# Binder variants against a DUF3151 domain-containing protein

Target, a DUF3151 domain-containing protein: MADSTPSLDASNLLGVPPTLLPEDHPDTEVAAALEADGDPRDLAARFPHSSLVWAELARDALADDDVIAAYAYARTGYHRGLDALRRAGWRGQGPIPASHAPNRGFLRALALLGETSRRIGDEEEAERVRAFLREADPSLVD

Starting binder: DSEEEDRQYLKRKLRRFAKKNAKLPLEDVYKMIYKRVDPEDKEALLEVIETYKEELRREGRNR

Predicted starting complex, target first:
């Protein structure tokens, strides 16, 4: 309960408080399994609500030049992350800092959604994603 | 940050690719995987490959 509510102490007079996914978000277990050379396809079946596992699959697909599969995997990870962020109190805006480890899988999936959108020629979506990343964590964009 | 994550990803990818192609000489495996990574990852992949070769030498594998 407490880990799903944004901290009001993180607010400032001019800003929206950051959204922090809980420590028990599936990405935590998936990250450990990937580091132990776990198979991303198996992990996706076991942890379908992880953003991180779909980002791993998206990156694998993109490296194989399967841009459409990469886009689909990135969108899946992005969508799973949005569901989790909303449960954690995100209301469509504000910081989602990469310094908070449970947030990283979503941010990776979002970045890959932007990259795959550029590759398929959807520049409008790519720009919307870049703006989203900039609001979520400016350190992730140039 | 993401640079270390990229290196760990490339290491996992190299290990899985080498296992899948275990019947090929490792030099051929390295050439094949080089063609199958994004341009922005190629320099990092070369560093990962060199680390991998060193690990194999320490384990007594001659390649």
């Amino acid at each position: 309960m407490a880990d799903s509510t944004p901290s009001l102490d993180a607010s400032n007079l001019l800003g929206v408080p950051p959204t922090l996914l809980p420590e028990d978000h599936p990405d935590t277990e998936v990250a450990a399994a990937l580091e132990a050379d776990g198979d991303p396809r198996d992990l996706a079946a076991r942890f379908p609500h992880s953003s991180l596992v779909w980002a791993e699959l998206a990156r694998d697909a993109l490296a194989d030049d399967d841009v459409i599969a990469a886009y689909a995997y990135a969108r899946t990870g992005y969508h799973r992350g949005l569901d989790a962020l909303r449960r954690a109190g995100w209301r469509g805006q504000g910081p989602i800092p990469a310094s908070h480890a449970p947030n990283r899988g979503f941010l990776r999936a979002l970045a890959l959604l932007g990259e795959t959108s550029r590759r398929i020629g959807d520049e409008e979506e790519a720009e919307r994603v870049r703006a989203f990343l900039r609001e979520a964590d400016p350190s992730l964009v140039d | 940050d993401s640079e270390e994550e990229d290196r760990q990803y490339l290491k996992r990818k190299l290990r899985r690719f080498a296992k899948k192609n275990a019947k090929l000489p490792l030099e051929d495996v390295y050439k094949m995987i080089y063609k199958r990574v994004d341009p922005e990852d190629k320099e990092a992949l070369l560093e990962v490959i060199e680390t991998y070769k060193e690990e194999l030498r320490r384990e007594g594998r001659n390649r």

All structures and effects on binding were computational predictions rather than measurements.

## The binder's first helix

Round 1 combined R12A and R15P in the first helix, and the pair was predicted to destabilize the complex relative to the starting design. Binder Arg12 had rested against target Leu34 and formed a salt bridge with Glu56, while binder Arg15 had paired with target Asp37. The variant could not be placed reliably on the target. Both positive charges were gone, and proline tends to disrupt a helix, but these effects could not be separated.

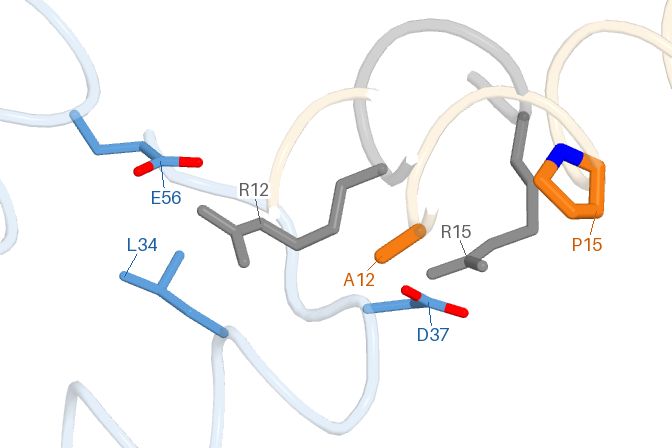
R12A and R15P overlaid on the earlier pose, with old side chains gray, new ones orange, and target Leu34, Asp37 and Glu56 blue. These views use one predicted model apiece and draw its polar contacts as dashes; the text follows the consensus of the predictions, so the two can differ.

In round 2, predicted affinity following E5D and Y9R turned out lower. Binder Glu5 had formed a salt bridge with target Arg108, and binder Tyr9 had lain against target Glu56 and Arg59 while hydrogen bonding to Asp60. No dependable binding mode emerged. The shorter reach of aspartate, the loss of the ring or a new positive charge beside target Arg59 could each have contributed.

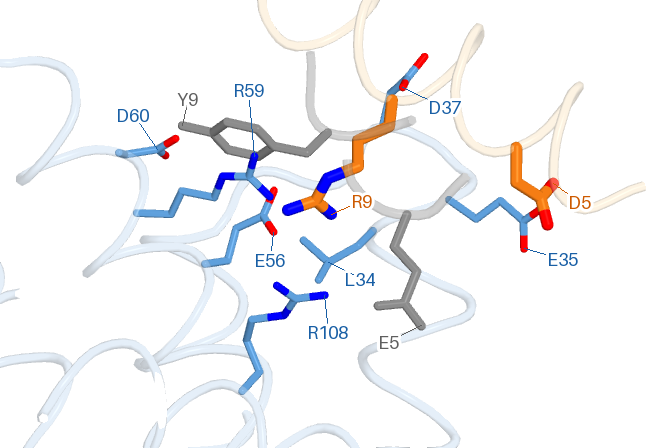
Overlay of E5D and Y9R, with target residues including Glu56, Arg59, Asp60 and Arg108.

Round 3 modeled R12D alone, which appeared to impair binding. The replacement put a negative charge where binder Arg12 had paired with target Glu56, and the binder's position became uncertain. Repulsion may have added to the loss of the salt bridge.

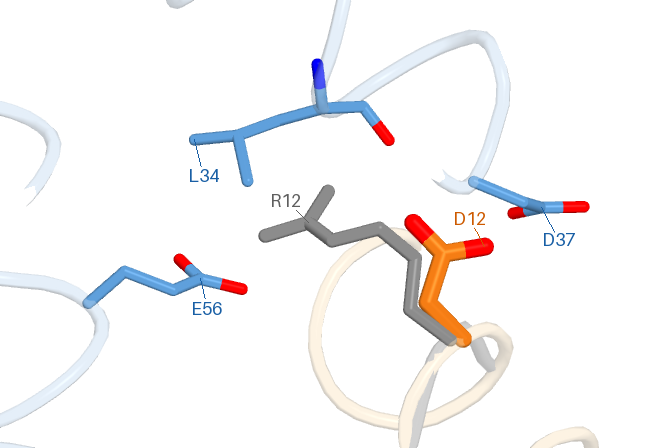
Overlay of R12D near target Leu34, Asp37 and Glu56.

R12N, in round 4, was predicted to destabilize the complex. Asparagine is polar but neutral, and it too left the binder without a well-defined placement. Repulsion alone was therefore unlikely to explain the sensitivity of this position.

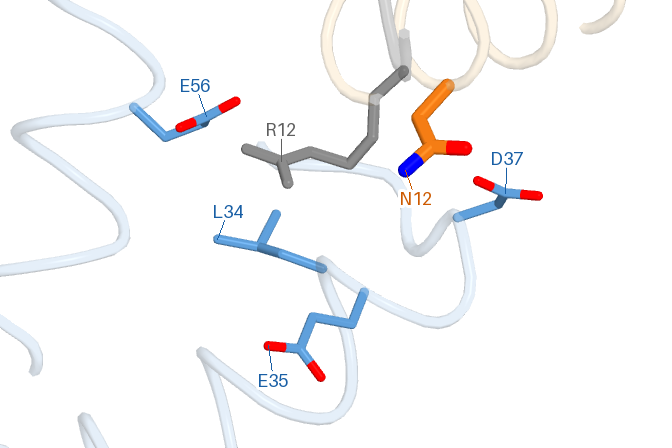
R12N with target Leu34, Glu35, Asp37 and Glu56.

Computed affinity after R16K in round 5 came out lower. Binder Arg16, one helical turn beyond Arg12, had contacted target Pro40 and formed a salt bridge with Asp60. Lysine preserved the charge yet gave no reliable arrangement, suggesting that arginine's reach or its flat guanidinium group mattered.

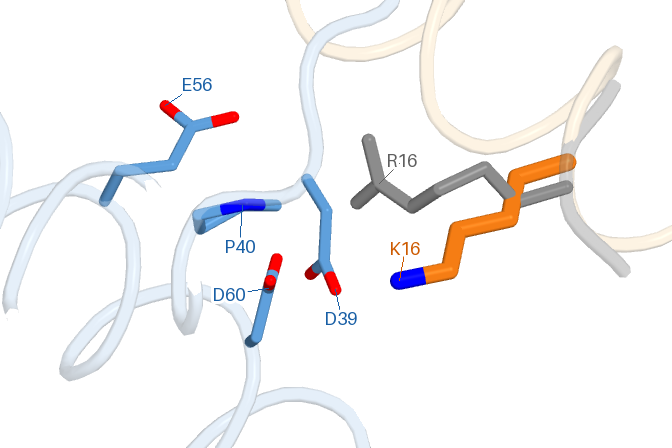
R16K with target Asp39, Pro40, Glu56 and Asp60.

Round 6 examined R12V, which appeared to weaken binding in the model. Valine offered a nonpolar surface near target Leu34, but it is short, uncharged and less suited to a helix, and the variant's placement was uncertain. Every replacement of binder Arg12 was consistent with a need for a long, positive side chain reaching target Glu56.

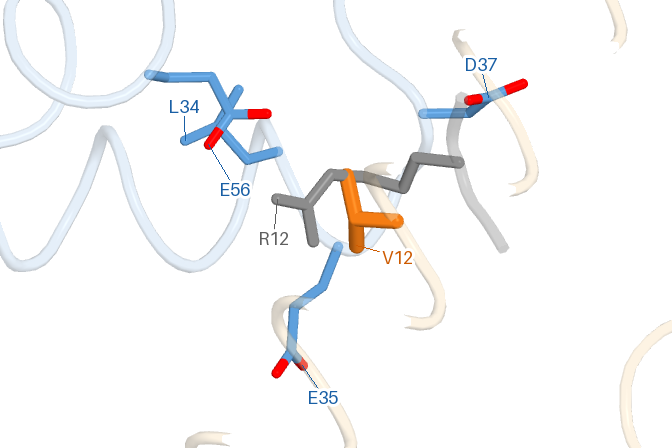
R12V with target Leu34, Glu35, Asp37 and Glu56.

Together, D6W and R15I made the predicted complex less stable in round 7. Binder Asp6 had formed salt bridges with target Arg59 and Arg108, and binder Arg15 with target Asp37. Neither hydrophobic replacement could sustain such pairing, and no trustworthy structure showed which mattered more.

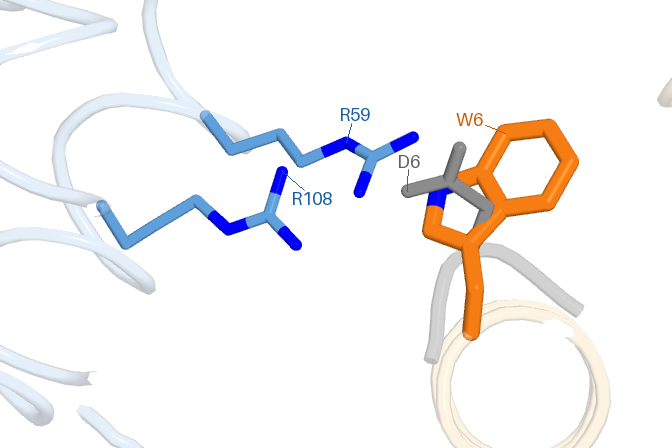
Overlay of D6W near target Arg59 and Arg108.

In round 8, predicted affinity with D6W alone was lower. The binder again lacked a settled position, so this replacement was harmful even with binder Arg15 intact. A small acidic side chain probably suited the two target arginines better than a bulky, neutral indole.

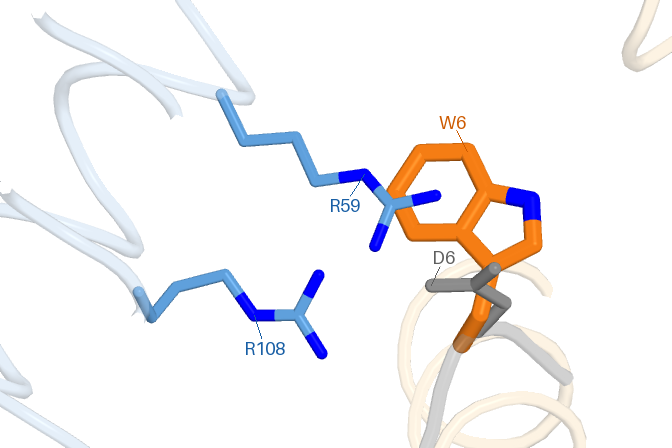
Overlay of D6W as a single replacement, with target Arg59 and Arg108.

## Positions facing target residues 56 to 64

Round 9 modeled D38F, in the loop after the binder's second helix, and binding appeared essentially unaffected. Binder Asp38 had only grazed target Leu62, Ala63 and Arg119, whereas phenylalanine settled against them. The closer contact brought no clear gain, for reasons the structure did not reveal, and the replacement was not kept.

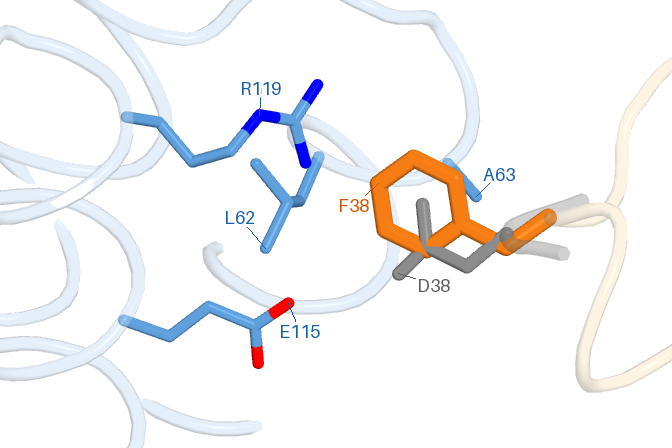
D38F with target Leu62, Ala63, Glu115 and Arg119.

Y9I, in round 10, was predicted to destabilize the complex. Isoleucine lacks both the ring that binder Tyr9 had laid against target Glu56 and Arg59 and a hydroxyl to bond with Asp60. The variant had no dependable placement, suggesting that hydrophobicity alone was insufficient here.

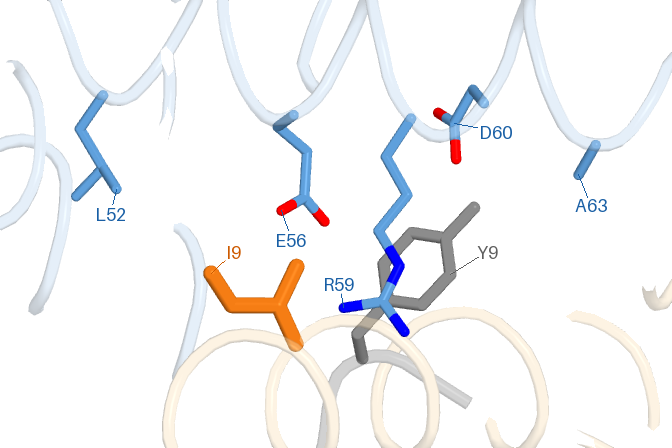
Overlay of Y9I, with target residues including Glu56, Arg59 and Asp60.

Computed affinity following R36K in round 11 was about unchanged. Arg36, in the binder's second helix, had formed a salt bridge with target Asp64, while lysine made only glancing contact with Ala63 and Asp64. Keeping a positive charge nearby may have been enough. The starting sequence remained the best design so far.

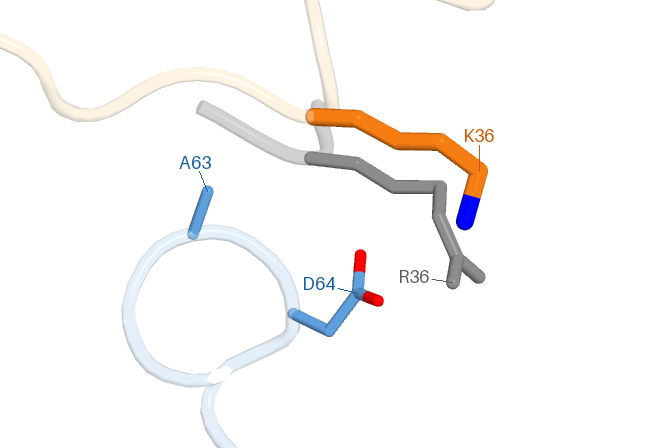
R36K with target Ala63 and Asp64.

## The binder's amino terminus and adjoining helix

Round 12 modeled D1F at the binder's amino terminus, and it appeared to enhance binding greatly. Binder Asp1 had made no lasting contact, whereas phenylalanine nestled against target Leu107, Arg108 and Leu140. The ring probably supplied a hydrophobic anchor by covering the leucines and the aliphatic part of the arginine. Binder Glu5 also gained a salt bridge with target Arg104, and binder Arg12 a contact with target Glu35. This variant became the best design so far.

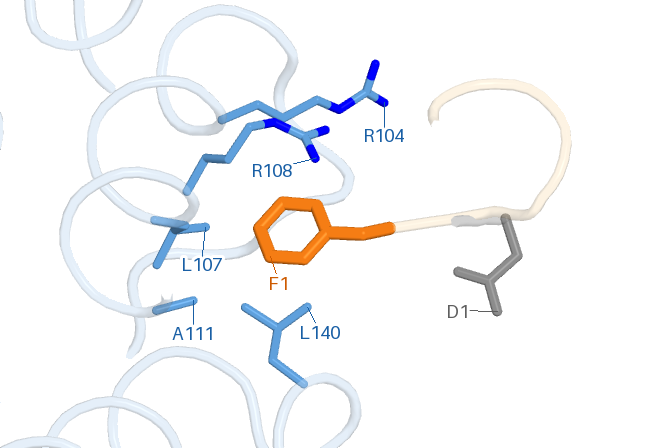
Overlay of D1F with target Arg104, Leu107, Arg108, Ala111 and Leu140.

Added to that design in round 13, D6A and R15W were predicted to destabilize the complex severely. Binder Asp6 had paired with target Arg59, and binder Arg15 had lain against target Asp37. With both charges removed, the binder could not be positioned reliably despite Phe1. Neither replacement was tested alone, and neither was kept.

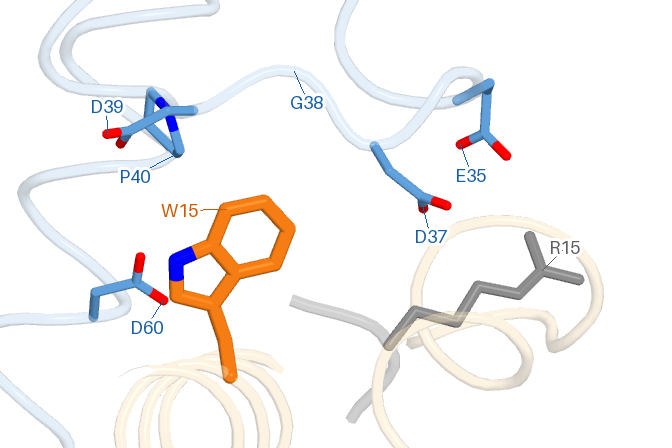
Overlay of R15W, with target residues including Glu35, Asp37 and Pro40.

## The binder's third helix and preceding loop

In round 14, predicted affinity following A44M and T51E turned out higher. Neither third-helix position touched the target consistently before or after, and binder Arg12 lost its contact with target Glu35, so the contacts did not explain the gain. An effect on the binder's own fold was possible, although neither replacement could be credited individually. Both were carried forward.

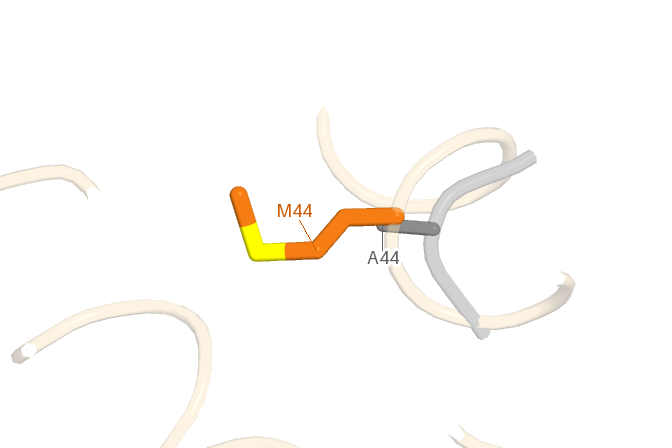
A44M, with no target residue close enough to be drawn.

Round 15 examined D38L, which appeared to strengthen binding in the model. In the best design so far, binder Asp38 had contacted target Ala63, and leucine extended that contact to Leu62. A nonpolar side chain plausibly suited this patch better than a carboxylate. Phenylalanine had reached the same residues without benefit, so either side-chain shape or the intervening replacements may have mattered. Leu38 was retained.

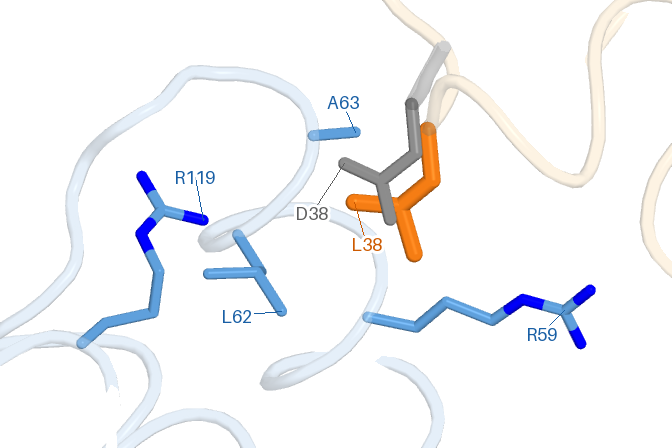
D38L with target Arg59, Leu62, Ala63 and Arg119.

## Contacts along the target helix bearing Asp60 and Asp64

R36Y, in round 16, was predicted to destabilize the complex substantially. Tyrosine still lay against target Asp64 but could not reproduce the salt bridge of binder Arg36. Together with the earlier tolerance of lysine, this pointed to a need for positive charge, and Arg36 stayed.

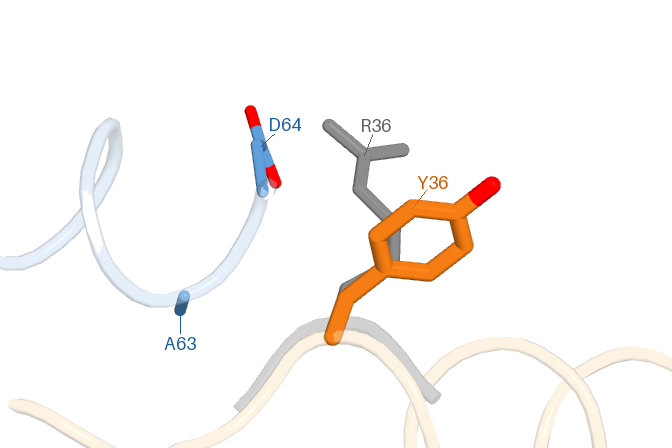
R36Y with target Ala63 and Asp64.

Computed affinity following Y9F and L38I in round 17 was far lower. Binder Phe9 kept the ring contacts with target Glu56 and Arg59 but lost the hydrogen bond to Asp60. Binder Ile38 touched target Ala63 but no longer Leu62. Elsewhere, binder Phe1 lost contact with target Ala111, while binder Glu5 stopped resting against target Arg104 and gained a salt bridge with Arg108. The missing hydroxyl, the altered branching or both could have been responsible, and neither replacement was kept.

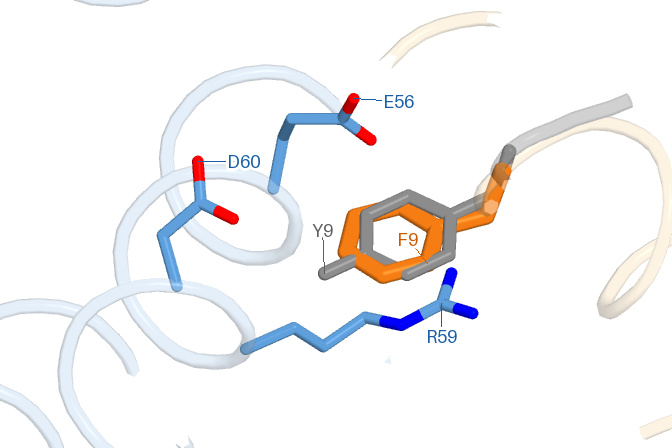
Y9F with target Glu56, Arg59 and Asp60.

## The whole interface

The best design overall came from round 15 and carried D1F, D38L, A44M and T51E. It was predicted to bind far better than the starting design, with a confidently modeled interface.

Final binder: FSEEEDRQYLKRKLRRFAKKNAKLPLEDVYKMIYKRVLPEDKEMLLEVIEEYKEELRREGRNR

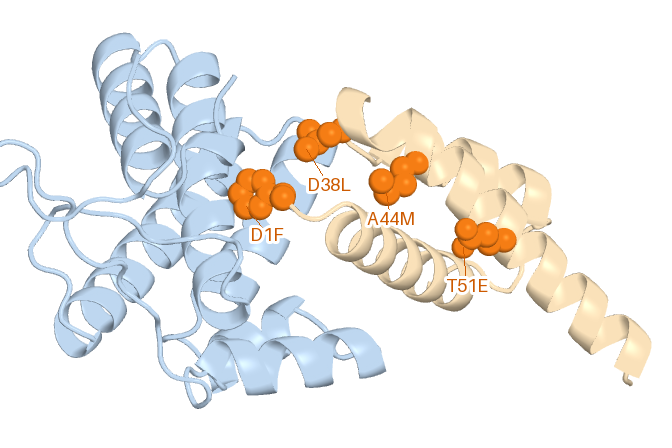
The final complex, with the target pale blue, the binder pale orange and side chains that differ from the start as orange spheres.

The predictions favored a first helix whose charges complemented the target's. Binder Arg12 paired with target Glu35 and Glu56, binder Arg15 with target Asp37, and binder Arg16 with target Glu56 and Asp60. Acidic binder residues met the target's arginines, Glu5 pairing with Arg104 and Asp6 with Arg59 and Arg108. Between these groups, binder Tyr9 supplied both a ring and a hydrogen bond to target Asp60, while the second helix favored a positive residue at position 36, opposite target Asp64. Evidence was weaker for binder Glu5 and Arg15, which were changed only in combinations, and for binder Lys13 and Asp41, which paired with target Asp60 and Arg59 respectively but were never varied.

Around this charged surface, the predictions favored hydrophobic side chains at two sites: phenylalanine at binder position 1, against target Leu107, Arg108, Ala111 and Leu140, and leucine at binder position 38, against target Leu62 and Ala63. Binder Met44 and Glu51 were favored as a pair without steady target contact. The predictions disfavored trading salt bridges for hydrophobic bulk, shortening and neutralizing binder Arg12 or reversing its charge, substituting lysine for binder Arg16, and every tested variant that lacked binder Tyr9.